The surface that the binder covered was mostly helical, with methionines and leucines set among polar and charged residues, including several glutamates. It belonged to a PRD domain-containing protein from Eubacteriales, and the sequence used may represent a single domain.

Target sequence: MKYLNKILETNEITPDMREKAERLYLEAKSRAENLPLTFGEDAQLMLSNHLMALIKRVLEGKLIDPMEEEMLSEISEKAWEYADIIAGPLFVEAGIEKDRTELFLVGTHAEMAMAAEAAR

Starting binder sequence: MKSREEVEKESAEIIAEFYKAFLKVMKPAFDGGVSDEELQEIFIEFLKFRRELRKAVKEIEEELQ

Modelled complex:
């Protein structure tokens, strides 16, 4: 909610998809907020913007191109688990297969947040 | 001559310094017009570097045995 207007503008969400995009975004953000992982204020902004971009790609049916398998191994199992919790339901509701590359990108946000917690 | 433990510690410190620097600039860069995609690309390049660093450290550790 804190970033919603900026995120809608940055991602150019059209009026016809706005209501659905907002709902999916709030649901995904709620799932992130319920994790035993703390996102700092700046990390929350970056995750929120990424989630809106992902939602737009899902709604438009234009997921990003697959990454090499070698790259997908660079985040931890816990980061994959967090990514699936946060964003997995987006694919399920859309009736499409969970995209590993898209989940990986969400997972990089979790990986950074976990690194920040370890560094405290 | 550096020990295995010293090499591991130094590489971990390099990785930690990158995380701290990246997190520190994320919001100002976004506010300055750097897109999520650009920030994501930078972080992906860091993950490639981290992988190569870990491989290099492992090879050095094997030589120090």
């Amino acid at each position: 909610m804190k970033y919603l207007n900026k995120i809608l503008e940055t991602n150019e969400i059209t009026p016809d998809m706005r209501e659905k995009a907002e709902r999916l975004y709030l649901e995904a953000k709620s799932r992130a907020e319920n994790l035993p992982l703390t996102f700092g204020e700046d990390a929350q902004l970056m995750l929120s913007n990424h989630l809106m971009a992902l939602i737009k790609r899902v709604l438009e049916g234009k997921l990003i191109d697959p990454m090499e398998e070698e790259m997908l191994s660079e985040i931890s199992e816990k980061a994959w688990e967090y990514a699936d919790i946060i964003a997995g339901p987006l694919f399920v509701e859309a009736g499409i297969e969970k995209d590993r590359t898209e989940l990986f990108l969400v997972g990089t946000h979790a990986e950074m947040a976990m690194a920040a917690e370890a560094a405290r | 001559m550096k020990s295995r433990e010293e090499v591991e510690k130094e590489s971990a410190e390099i990785i930690a310094e990158f995380y701290k620097a990246f997190l520190k600039v994320m919001k100002p860069a976004f506010d300055g017009g750097v897109s999520d995609e650009e920030l994501q690309e930078i972080f992906i390049e860091f993950l490639k570097f981290r992988r190569e660093l870990r491989k290099a450290v492992k090879e050095i550790e094997e030589e120090l045995q």

The 65-residue minibinder used two helices. The first lay against target residues including Lys6, Leu45, Met46 and Met112, while the second ran from the target's His50 past Thr108 and Met71 to Glu70 and Glu74. All structures and effects on binding described here were predicted computationally, and none was measured.

## Step 1: E37A and K48R

On the binder's second helix, Glu37 had no lasting contact, while Lys48 rested against the target's Met71. Substituting alanine and arginine, respectively, gave a large predicted loss. The variant could not be placed reliably, so there were no new contacts to explain the result, and neither substitution could be singled out.

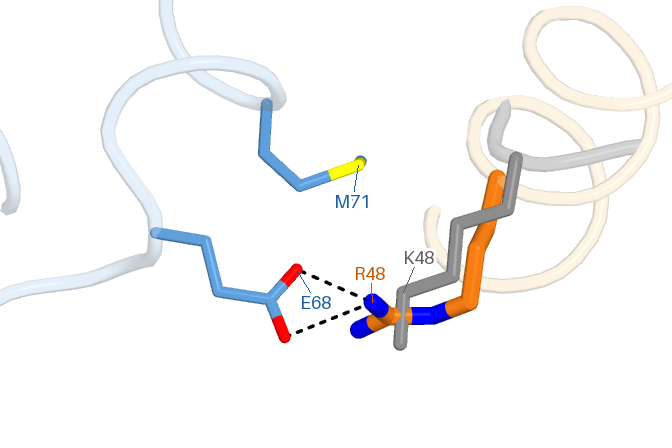
K48R is shown with the old side chain in gray, the new one in orange, and target residues Glu68 and Met71 in blue. These views use one predicted model apiece and draw its polar contacts as dashes; the text follows the consensus of the predictions, so the two can differ.

## Step 2: K48Y

The binder's Lys48, beside the target's Met71, was next changed alone, to tyrosine. The calculation strongly disfavored this and gave no dependable pose. Aromatic rings often suit methionine, but this site may have preferred a slender, flexible side chain.

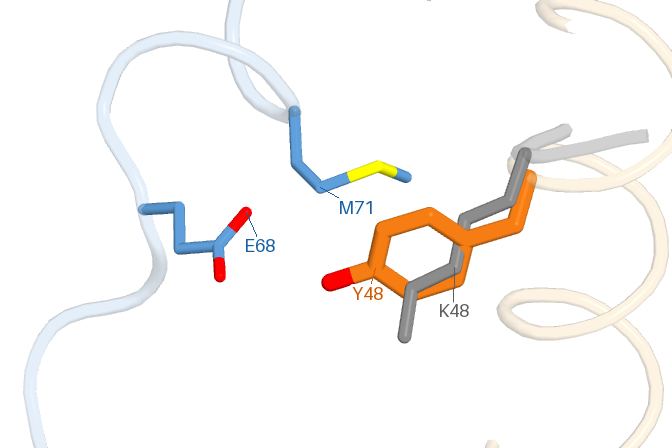
K48Y is shown near target residues Glu68 and Met71.

## Step 3: L23F and R51L

Leu23, on the binder's first helix, grazed the target's Asp42, Met112 and Ala116, while Arg51, on its second, formed salt bridges with the target's Glu70 and Glu74. Replacing both made a much poorer predicted binder of uncertain placement. Leucine cannot pair with glutamates, a plausible cost, though the bulkier Phe23 may also have mattered.

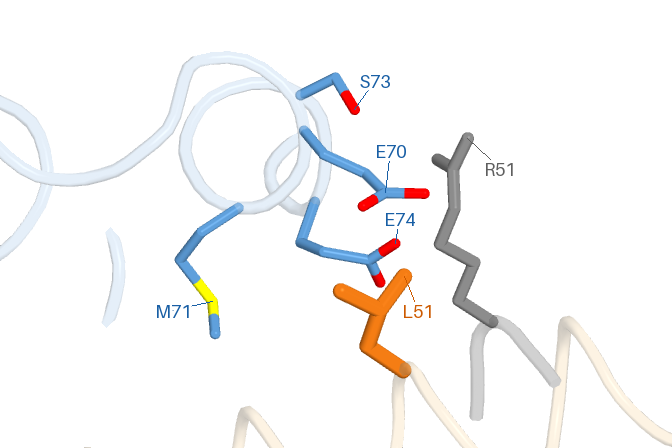
R51L is shown with target residues Glu70, Met71, Ser73 and Glu74.

## Step 4: L47N and R51Q

Neutral amides replaced the binder's Leu47, which lay against the target's Met71 and Glu74, and the salt-bridging Arg51. The modelled interface deteriorated. The binder sat differently, and neither new side chain kept a consistent contact, suggesting that the lost hydrophobic packing, charge pairing or both had helped position the helix.

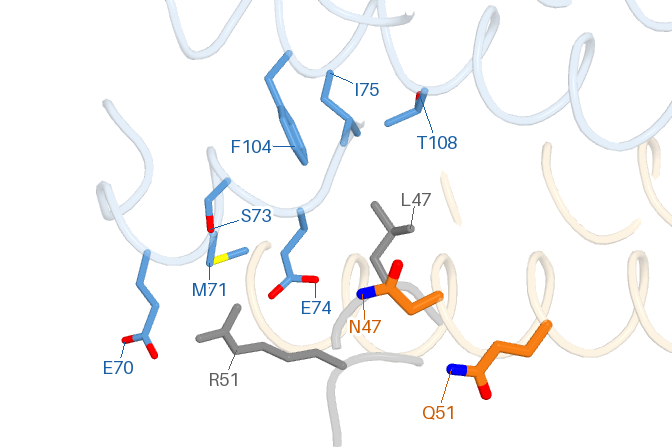
L47N and R51Q are shown with target residues including Glu70, Met71 and Glu74.

## Step 5: Y19Q

Tyr19, on the binder's first helix, leaned on the target's Ala115. Glutamine in its place was expected to hurt considerably. No trustworthy pose emerged, so any role for the ring in steadying the starting arrangement remained an inference.

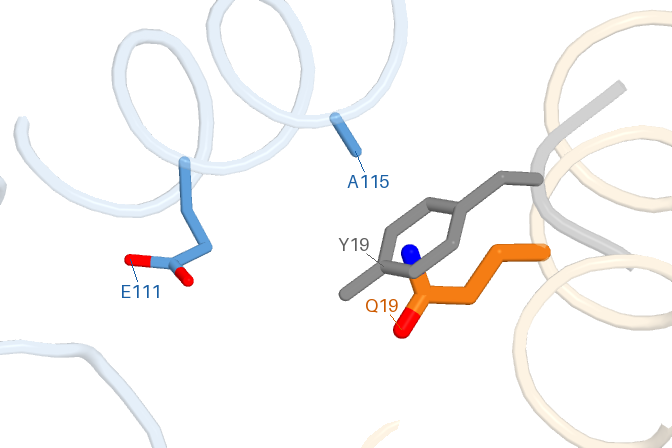
Y19Q is shown beside target residues Glu111 and Ala115.

## Step 6: F30Y and E37D

The binder's Phe30 nestled among the target's Lys6, Leu45, Met46 and Asn49. Adding a hydroxyl to it, while shortening the binder's unengaged Glu37, brought a predicted loss. The new contacts could not be established. A hydroxyl may have been awkward in this partly hydrophobic site, but its effect was not isolated.

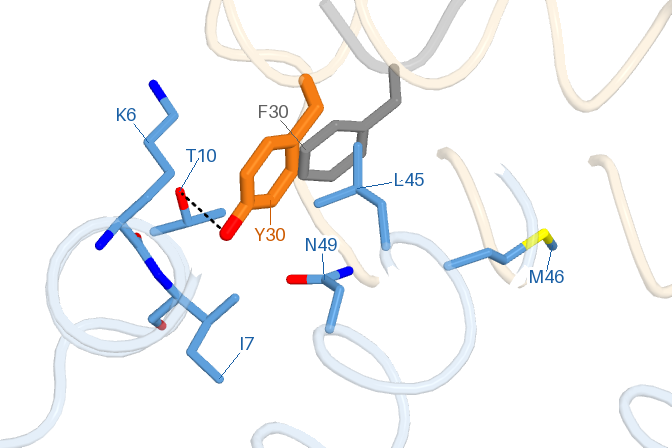
F30Y is shown among target residues including Lys6, Leu45, Met46 and Asn49.

## Step 7: Q40Y and R51H

The binder's Gln40 touched the target's Leu105 and hydrogen-bonded to Thr108. It became tyrosine, while histidine replaced the binder's salt-bridging Arg51. The pair was heavily disfavored by the calculation, with no reliable placement. Histidine, shorter and mostly neutral, was probably a poor stand-in for arginine, although tyrosine's bulk could also have contributed.

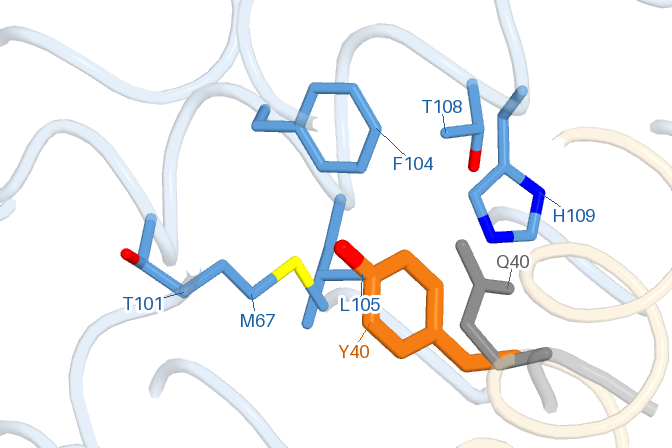
Q40Y is shown near target residues including Leu105 and Thr108, with the variant laid onto the earlier design's pose.

## Step 8: F43M and I44F

Midway along the second helix, the binder's Phe43 met the target's Thr108 and Met112, and its Ile44 met the target's Met67 and Met71. With both replaced, the modelled interface deteriorated sharply and the pose became uncertain. Since both positions stayed hydrophobic, shape may have mattered at one or both.

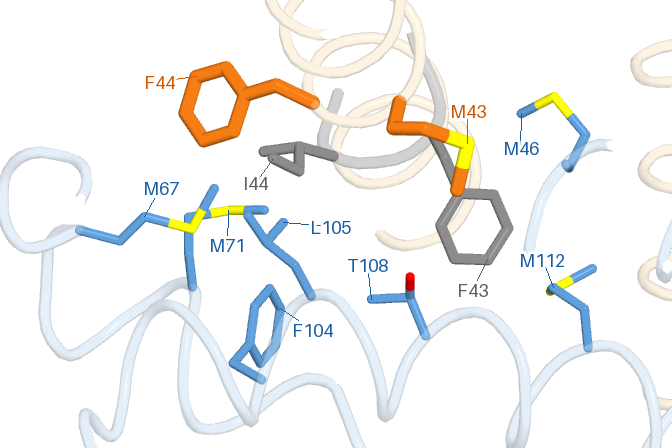
F43M and I44F are shown with target residues including Met67, Met71, Thr108 and Met112.

## Step 9: Q40Y and L47V

Tyrosine again replaced the binder's Gln40, hydrogen-bond partner of the target's Thr108, and valine replaced its Leu47, neighbor of the target's Met71 and Glu74. The predicted loss was large, and the arrangement unresolved. Both Q40Y variants had now fared badly, casting suspicion on tyrosine, though valine's shorter reach was another possible cause.

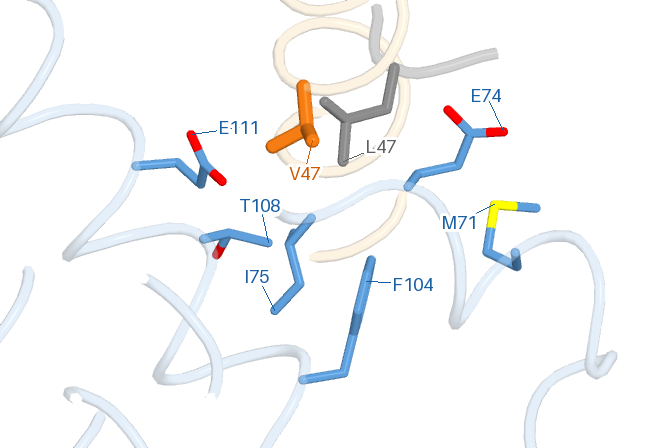
L47V is shown with target residues including Met71, Glu74 and Thr108.

## Step 10: F30L and R51H

This step removed the binder's Phe30 ring from the target patch around Leu45, and its Arg51 from the target's Glu70 and Glu74. The result was a poorer predicted binder with no well-defined pose. Reduced packing and lost charge were both plausible reasons. The starting sequence remained the best design so far.

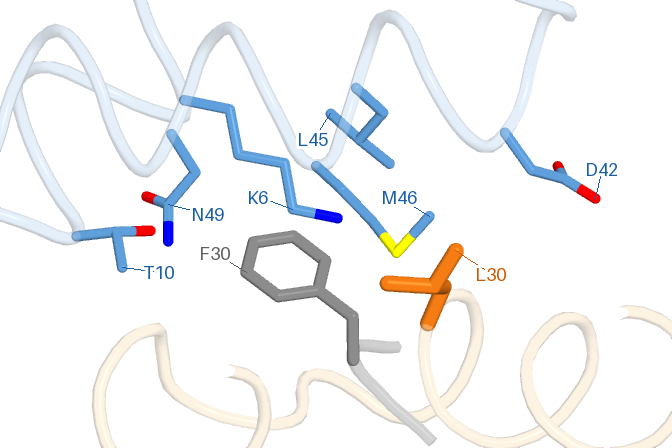
F30L is shown among target residues including Lys6, Leu45, Met46 and Asn49.

## Step 11: D36S

Asp36, early in the binder's second helix, touched and hydrogen-bonded to the target's His50. Serine there produced a predicted gain and was carried forward.

Ser36 hydrogen-bonded to the target's Asn11 and Asn49 instead, and contacts shifted widely. The binder's Arg54 gained a salt bridge to the target's Glu74, while binder residues Phe43, Ile44 and Leu47 lost their packing against target residues Met112, Met71 and Glu74, respectively. A small, neutral hydroxyl suits asparagine amides, and it may have let the whole binder settle differently.

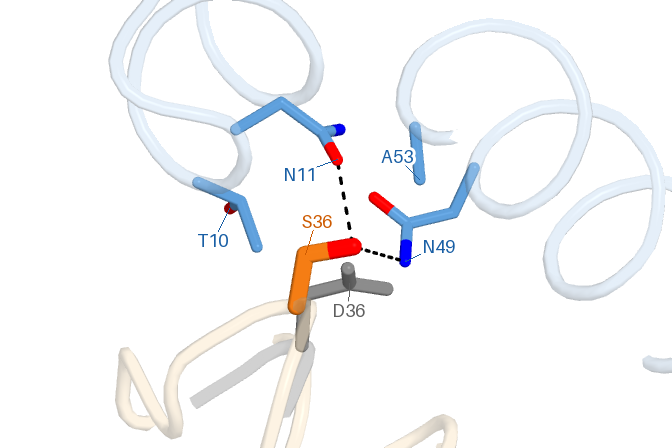
D36S is shown with target residues Thr10, Asn11, Asn49 and Ala53, with the old binder laid onto the new pose.

## Step 12: L23F and R54A

In the best design so far, Leu23 sat against the target's Asp42, Ala43 and Met46, and the binder's Arg54 paired with the target's Glu74. Changing both was expected to hurt. Phe23 kept the same partners, but Ala54 made no lasting contact, and the binder's Lys27 stopped packing against the target's Asp42. The missing salt bridge was a likely cause, though not separable from L23F.

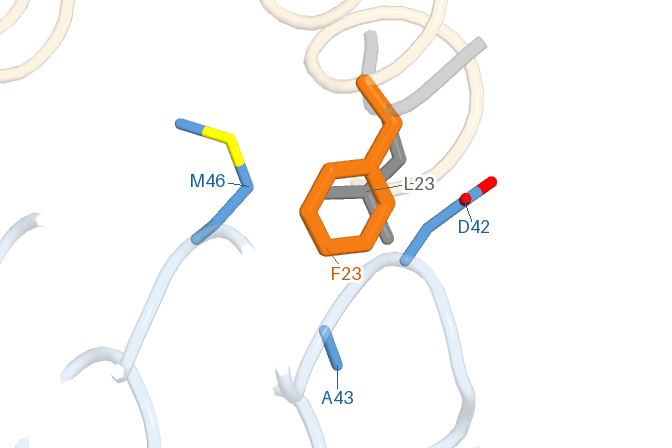
L23F is shown against target residues Asp42, Ala43 and Met46.

## Step 13: D31F and E59K

The binder's Asp31, originally salt-bridged to the target's Lys6, now only brushed it, and the binder's Glu59 had no regular partner. With phenylalanine and lysine at these positions the modelled interface improved, and both were kept.

Phe31 lay against the target's Tyr3, Lys6 and Leu45, and the binder's Lys27 exchanged packing for a salt bridge with the target's Asp42. Lys59 remained unengaged. A ring meeting aromatic and aliphatic surface offered the more direct explanation, but a longer-range effect of the charge reversal could not be excluded.

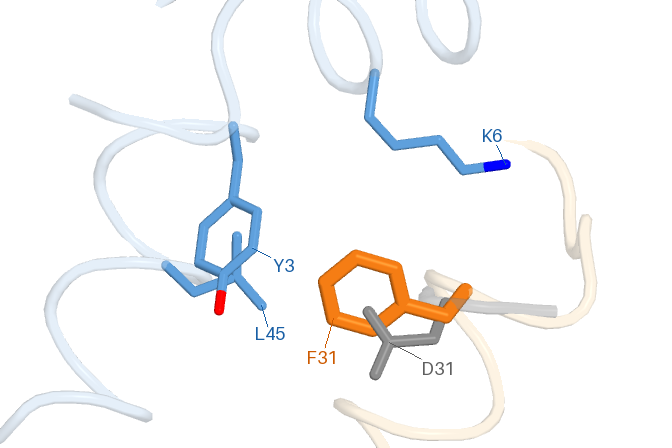
D31F is shown with target residues Tyr3, Lys6 and Leu45.

## Step 14: R50V

The binder's Arg50 engaged the target through a hydrogen bond to the Glu74 backbone, a salt bridge with Glu111 and packing against Met112. Valine was disfavored by the calculation. It held none of these contacts, presumably being too short and nonpolar, although the binder's Arg54 took over the backbone hydrogen bond.

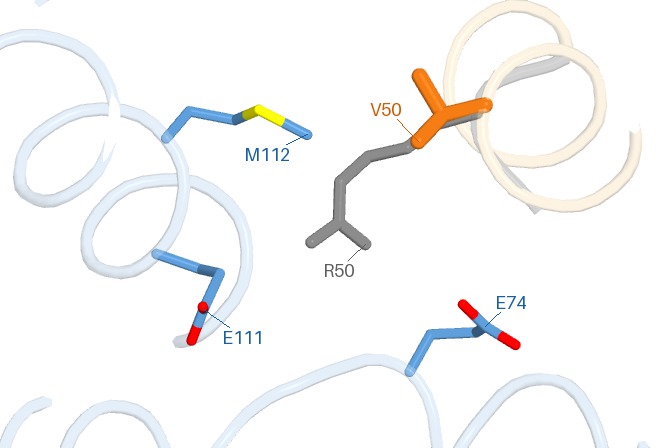
R50V is shown with target residues Glu74, Glu111 and Met112.

## Step 15: R50Y and R51Q

The binder's Arg50, partner of the target's Glu74, Glu111 and Met112, was replaced together with its Arg51, which by now rested on the target's Glu70, Met71 and Glu74. A large predicted loss followed.

Of those partners, Tyr50 kept only Met112, and Gln51 kept Met71 and Glu74. The binder's Glu13 and Tyr19 gained packing, but its Ser36, Phe43 and Arg54 lost interactions with the target's Asn49, Thr108 and Glu74, respectively. Removing both positive charges beside an acidic surface probably outweighed the additions.

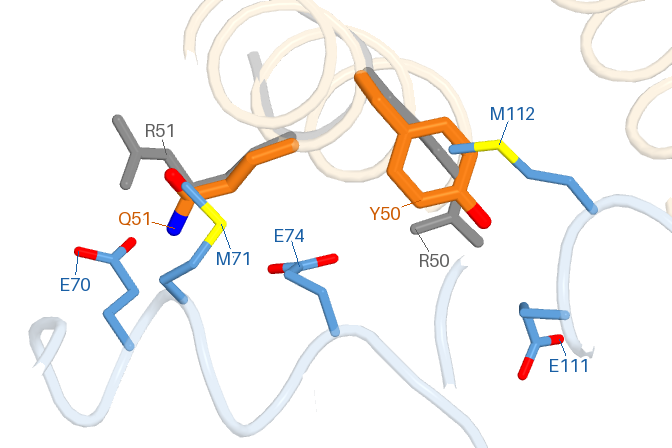
R50Y and R51Q are shown with target residues Glu70, Met71, Glu74, Glu111 and Met112.

## Step 16: Y19D and Q40L

The binder's Tyr19 now lay on the target's Met112, and its Gln40 hydrogen-bonded to the target's Arg57. Aspartate and leucine in their places made a better predicted binder, and both were retained.

Asp19 still touched Met112, while Leu40 only skimmed the target's His50, Arg57, Ile64 and Leu105. The binder's Leu23 and Phe43 gained packing against the target's Met112, and its Arg51 regained a salt bridge to the target's Glu74. Binder residues Ser36, Phe43 and Ile44 lost contacts with target residues Asn49, Thr108 and Met67, respectively. The new side chains' own contacts did not explain the gain, which may have come from this repacking. Losing Tyr19 had been costly in step 5, but the replacement, accompanying substitution and pose all differed here.

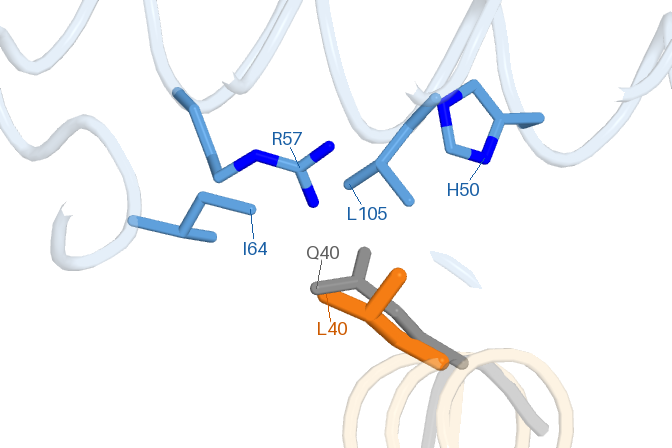
Q40L is shown with target residues His50, Arg57, Ile64 and Leu105.

## The resulting design

The best design overall came from step 16 and carried Y19D, D31F, D36S, Q40L and E59K. It was a far better predicted binder than the start, with a confidently modelled interface.

Final binder sequence: MKSREEVEKESAEIIAEFDKAFLKVMKPAFFGGVSSEELLEIFIEFLKFRRELRKAVKKIEEELQ

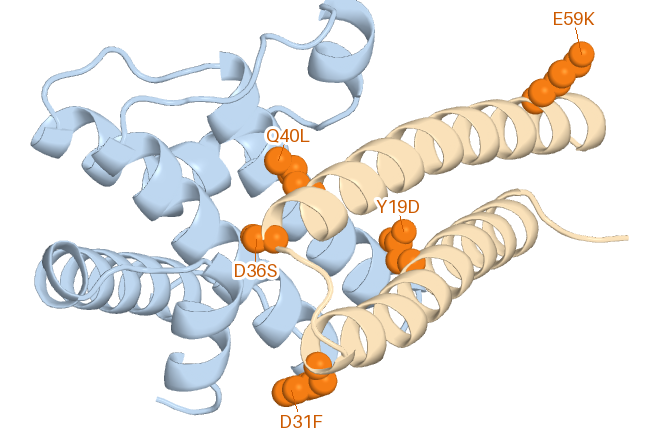
The whole final complex is shown with the target in pale blue, the binder in pale orange, and side chains that differ from the start as orange spheres.

## What the predictions favored

On the binder's first helix, the predictions favored hydrophobic packing: phenylalanines at 30 and 31 against the target patch around Lys6 and Leu45, and Leu23 and Met26 against the target's Met46. The binder's Lys27 supplied a positive charge for the target's Glu41 and Asp42.

On the second helix, they favored a small hydrogen-bonding residue at 36 facing the target's Asn11, hydrophobic side chains at 43, 46 and 47 over the target's Thr108, His109 and Met112, and arginines at 51 and 54 for the target's Glu74. The binder's Arg50 was also preferred to valine, although it was not among the final contacts.

The predictions argued against stripping these arginines from the binder or putting tyrosine at 48. Less certainly, because the substitutions came in pairs, they also argued against tyrosine at 40 and against replacing the binder's Phe30, Leu47, or Phe43 and Ile44 together.